Scientist: The target is the Roadblock/LAMTOR2 domain-containing protein from Candidatus Helarchaeota archaeon: MSYDDLVNNIMTQNPSITAIAIESNGSIIYQTSNWDLSGDLSSVIGIWSSSQGGGSLNIQGIKYICLEVIPERLIATNVKGQGHIVAFKGNSGNRIITYVSPDGDTRGALAVLTELAAYF

The starting antibody Fv, numbered sequentially along each chain, is: VH: QVQLVQSGAEVKKPGASVKLSCKASGYTFALRFINWVRQAPGQGLEWIGRIHAKYDYTSYAQKFQGRATLTADESTSTAYMELSSLRSEDTAVYFCARRGDGSYSTGFAYWGQGTLVTVSS VL: DIQMTQSPSSLSASVGDRVTITCRASQSVSSVLNWYQQKPGKAPKLLIYAASRLQSGVPSRFSGSGSGTDFTLTISSLQPEDFATYYCQQGKRLPLTFGQGTKVEIK

Colleague: Every structure and binding outcome here is a model's prediction, not a measurement.

Scientist: Does heavy Y55->L, in CDR-H2, improve binding?

Colleague: No, predicted binding is far worse. The tyrosine hydrogen-bonds to target R73 and rests against L110 and A111. Leucine stays hydrophobic but lacks the ring and hydroxyl, and the mutant has no reliable placement on the target.

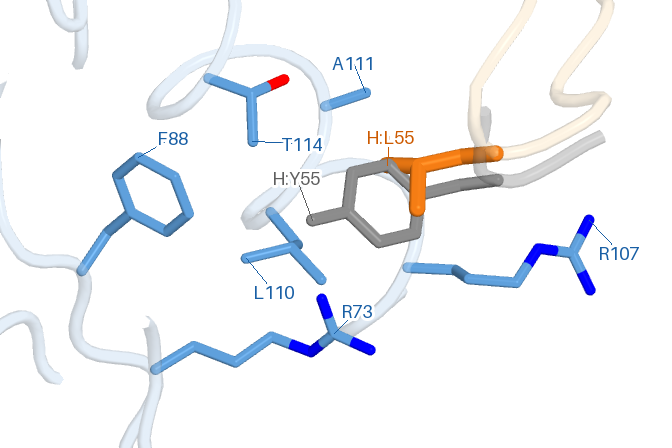
Heavy Y55->L, with the old side chain gray, the new one orange, and target residues including R73, L110 and A111 blue. Each close-up shows one of several predicted models, with close polar atoms joined by dashes; only those that persist from model to model count as bonds in the text.

Scientist: Does binding rise after heavy S103->E, in CDR-H3?

Colleague: No, it is predicted to fall sharply. Serine sits against target L6 and Y119, with a backbone hydrogen bond to N9. The mutant's pose is uncertain, but a long, charged side chain probably fits poorly between those largely hydrophobic neighbours.

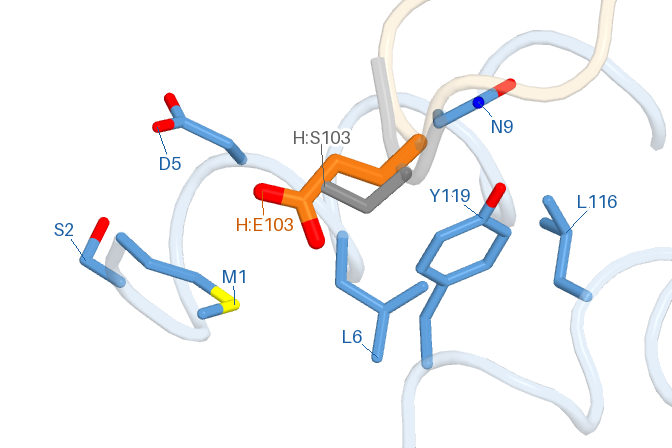
Heavy S103->E with target L6, N9 and Y119.

Scientist: Will heavy D101->T, in the same loop, let the binder engage more strongly?

Colleague: No, far less strongly in the model. Aspartate only grazes target Y119, yet threonine leaves no dependable pose. That faint contact doesn't explain so large a loss.

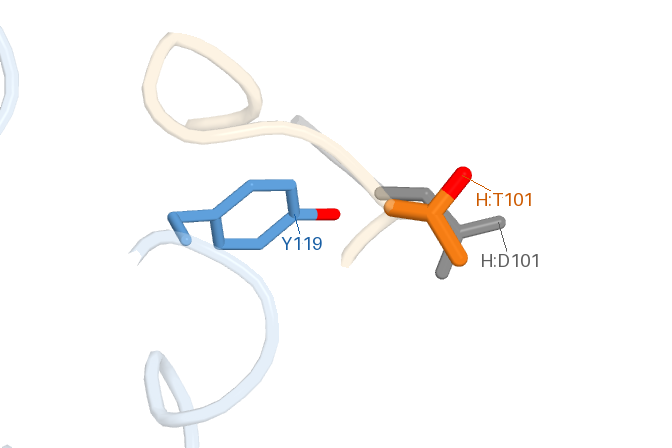
Heavy D101->T with target Y119.

Scientist: Any binding penalty from heavy Y55->Q?

Colleague: Yes, a large predicted penalty, with no trustworthy pose. Glutamine can hydrogen-bond but offers no flat face to target L110 and A111. Since leucine fails too, I infer that the site favors tyrosine's ring, perhaps together with its hydroxyl.

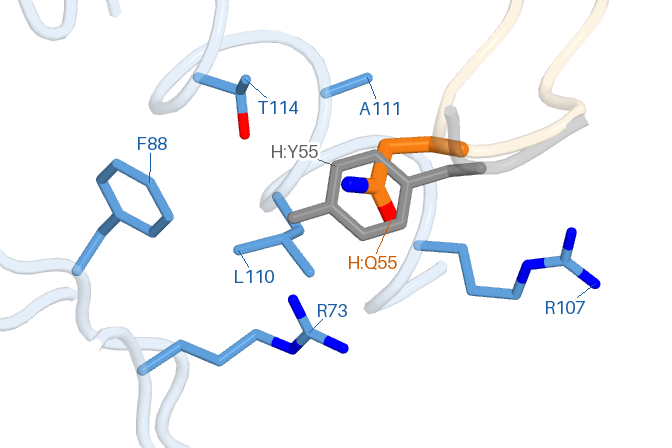
Heavy Y55->Q with target R73, L110 and A111.

Scientist: Is heavy F33->D, in CDR-H1, expected to enhance or reduce affinity?

Colleague: It is expected to reduce it greatly. Phenylalanine covers target A111 and makes a backbone hydrogen bond to E115. The mutant can't be placed confidently, plausibly because aspartate removes that cover and brings a negative charge near the glutamate.

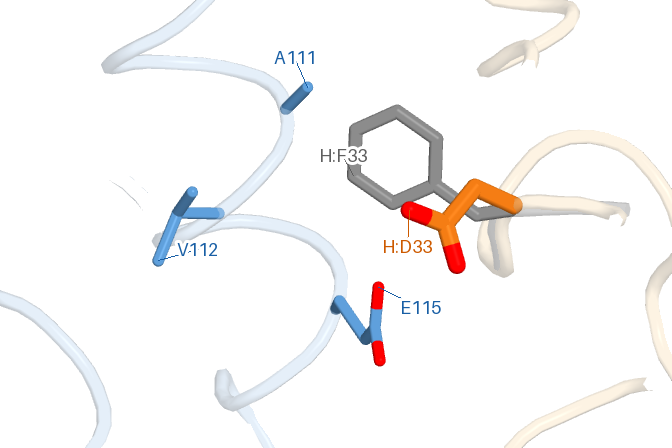
Heavy F33->D with target A111, V112 and E115.

Scientist: Does heavy Y104->Q, in CDR-H3, improve binding?

Colleague: Yes, predicted binding improves, and this mutant replaces the starting design as the incumbent. Tyrosine simply leans on target D5. Glutamine keeps that contact and adds a hydrogen bond, so its amide seems a better partner for the carboxylate.

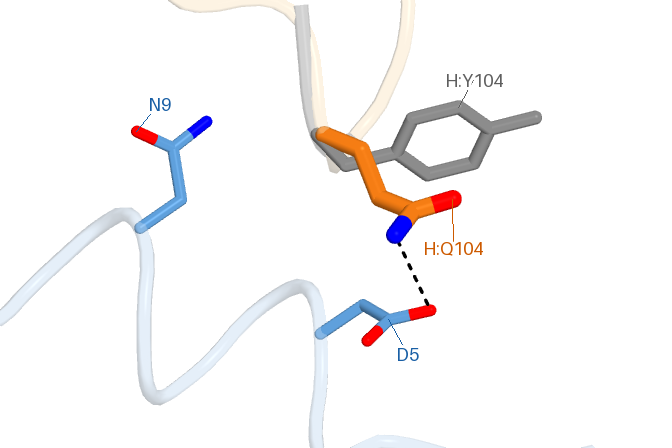
Heavy Y104->Q with target D5 and N9.

Scientist: On that incumbent, does binding rise after heavy F33->R?

Colleague: No, it falls steeply in the prediction, leaving no credible pose. Here the ring lies against both target A111 and E115. Arginine could in principle pair with E115, but both charges now fail, suggesting that nonpolar packing matters more.

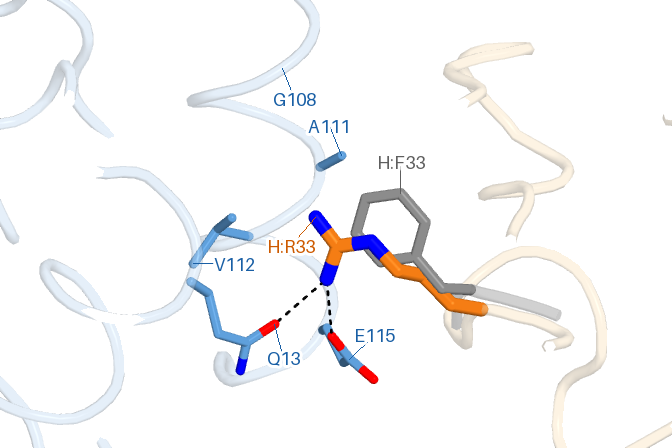
Heavy F33->R with target A111, V112 and E115.

Scientist: Will heavy F33->S make the binder engage more strongly?

Colleague: No, less strongly as modelled, though the loss is milder than with either charge. Serine keeps the backbone hydrogen bond to target E115 and adds another hydrogen bond to it, while heavy H52 gains contact with E115. Apparently these don't repay the lost ring packing.

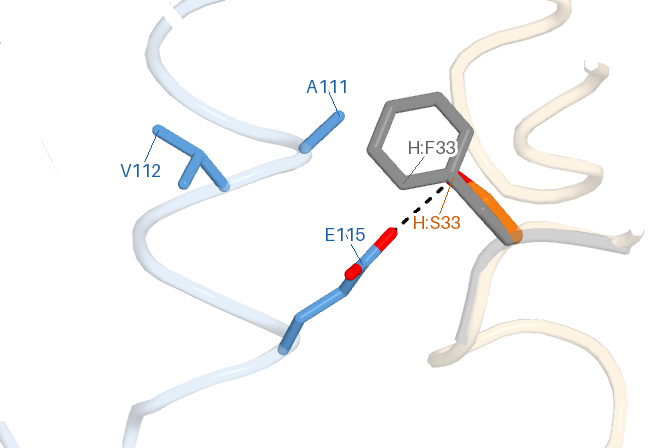
Heavy F33->S with target A111, V112 and E115.

Scientist: Any penalty from combining heavy Y55->L, D101->T and S103->V?

Colleague: Yes, a severe predicted one. In the incumbent, heavy Y55 touches target L110 and A111, hydrogen-bonds to T114 and has a backbone hydrogen bond with R107. Heavy D101 and S103 sit as before. The mutant gives no reliable contacts to compare. The first two mutations each hurt alone, so this says little about valine.

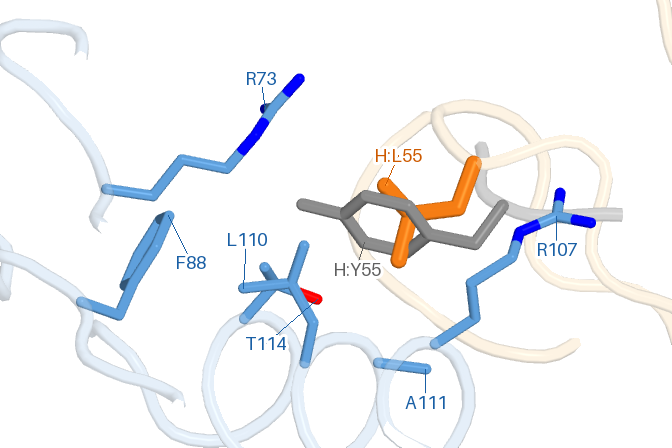
Heavy Y55->L with target R107, L110, A111 and T114.

Scientist: Should we expect heavy S103->F to enhance or reduce affinity?

Colleague: Expect a large reduction, with no convincing pose. Phenylalanine's chemistry might suit target L6 and Y119, but its bulk probably exceeds the space serine occupies and may disrupt the backbone bond to target N9.

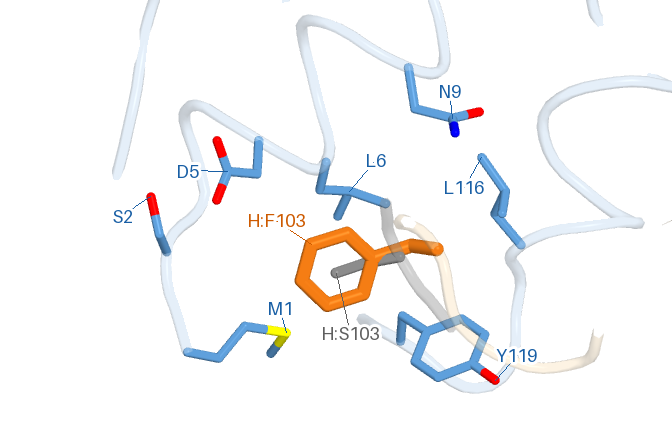
Heavy S103->F with target L6, N9 and Y119.

Scientist: Does heavy L31->D, in CDR-H1, improve binding?

Colleague: Yes, in the prediction, and it becomes the incumbent. Both residues lie against target T114. Elsewhere, heavy K54 no longer sits close to the likewise positive target R73. Less repulsion may explain the gain.

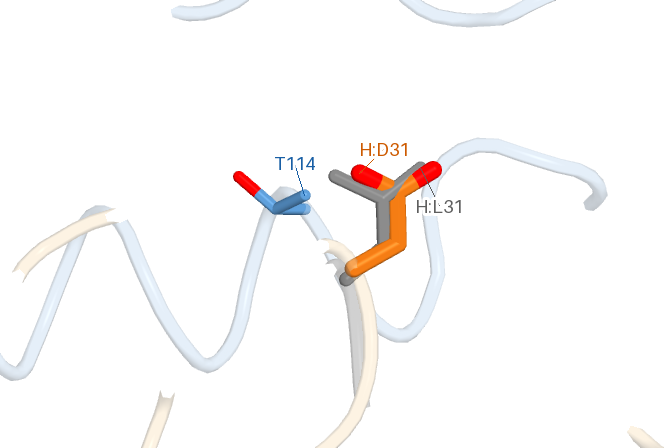
Heavy L31->D with target T114.

Scientist: Does binding rise after heavy S103->V alone?

Colleague: No, predicted binding stays about flat, so the incumbent keeps serine. Valine preserves the contacts with target L6 and Y119 and the backbone bond to N9, and also reaches D5. Set beside glutamate and phenylalanine, it suggests that compact side chains fit here.

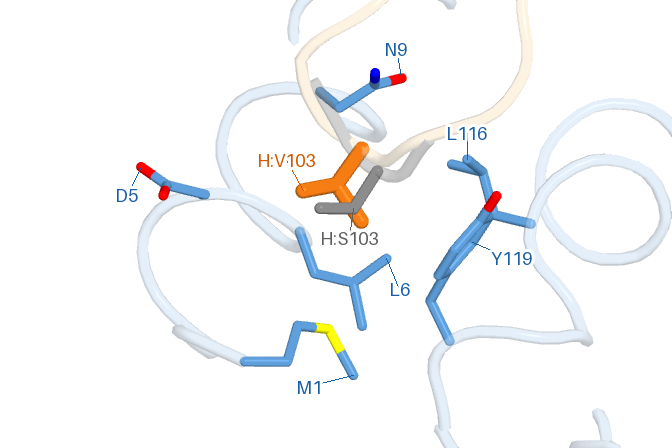
Heavy S103->V with target D5, L6, N9 and Y119.

Scientist: Will heavy H52->F, S103->V and S105->P together let the binder engage more strongly?

Colleague: Yes, more strongly in the model, and all three join the incumbent. In CDR-H2, phenylalanine keeps histidine's contacts with target A111 and T114 and adds E115. Valine again adds target D5. Proline settles against target N9, which serine only brushes, and heavy Q104 gains a backbone hydrogen bond to N9. Proline may steady CDR-H3, but no single mutation can take the credit, and valine alone is neutral.

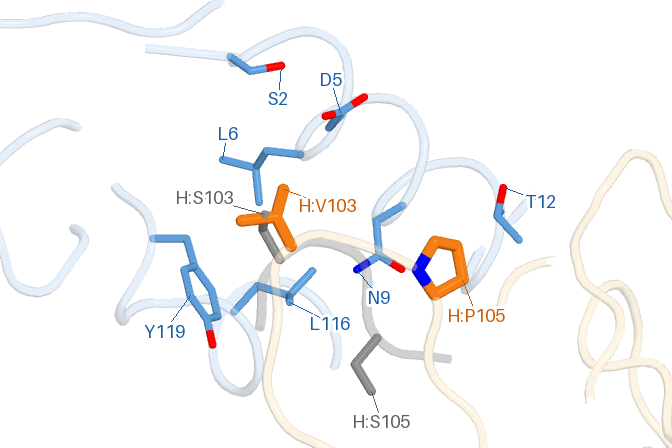
Heavy S103->V and S105->P with target D5, L6, N9 and Y119.

Scientist: Any binding penalty from light L94->E, in CDR-L3?

Colleague: None; it's a predicted bonus, and this mutant becomes the incumbent. Neither residue makes lasting contact with the target, and heavy Y55 loses its backbone hydrogen bond to target R107. The contacts don't account for the gain.

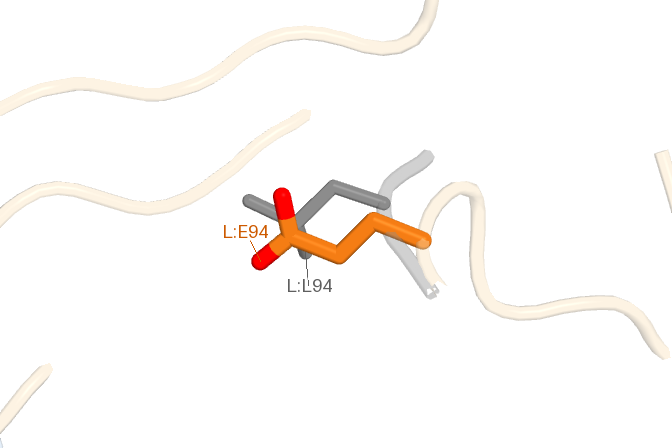
Light L94->E, with no target residue near enough to draw.

Scientist: Which design is best overall?

Colleague: That incumbent, carrying heavy L31->D, H52->F, S103->V, Y104->Q and S105->P, plus light L94->E. It has a confidently modelled interface and is predicted to bind far better than the start. Its sequence is: VH: QVQLVQSGAEVKKPGASVKLSCKASGYTFADRFINWVRQAPGQGLEWIGRIFAKYDYTSYAQKFQGRATLTADESTSTAYMELSSLRSEDTAVYFCARRGDGVQPTGFAYWGQGTLVTVSS VL: DIQMTQSPSSLSASVGDRVTITCRASQSVSSVLNWYQQKPGKAPKLLIYAASRLQSGVPSRFSGSGSGTDFTLTISSLQPEDFATYYCQQGKREPLTFGQGTKVEIK

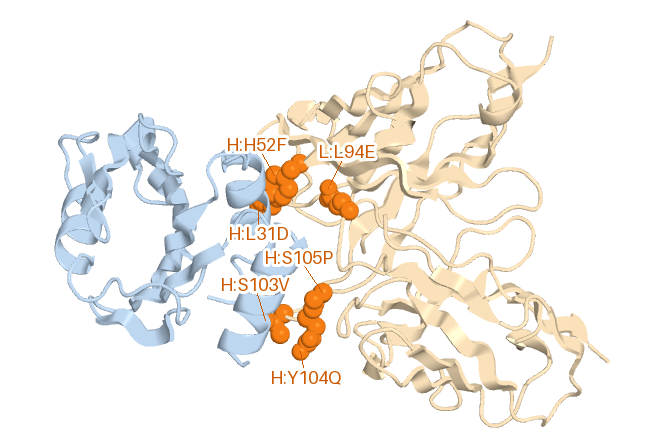
The final complex, with the target pale blue, the binder pale orange and the mutated side chains as orange spheres.

Scientist: So what does this target want from a binder?

Colleague: The predictions favor aromatic side chains along the target's helical stretch from R107 to E115. Heavy F33 covers target A111 and E115, while heavy Y55 lies over target L110 and A111 and hydrogen-bonds to T114. Heavy F52 and Y57 extend that surface, though neither is tested alone.

Around target D5, L6, N9 and Y119, they favor compact serine or valine at heavy 103 and hydrogen-bonding glutamine at heavy 104, with heavy P105 supported only in combination. Acidic residues are preferred at heavy 31 and light 94, for less certain reasons.

They argue against charge or loss of the ring at heavy 33, leucine or glutamine at heavy 55, large side chains at heavy 103, and threonine in place of heavy D101, however slight its contact looks.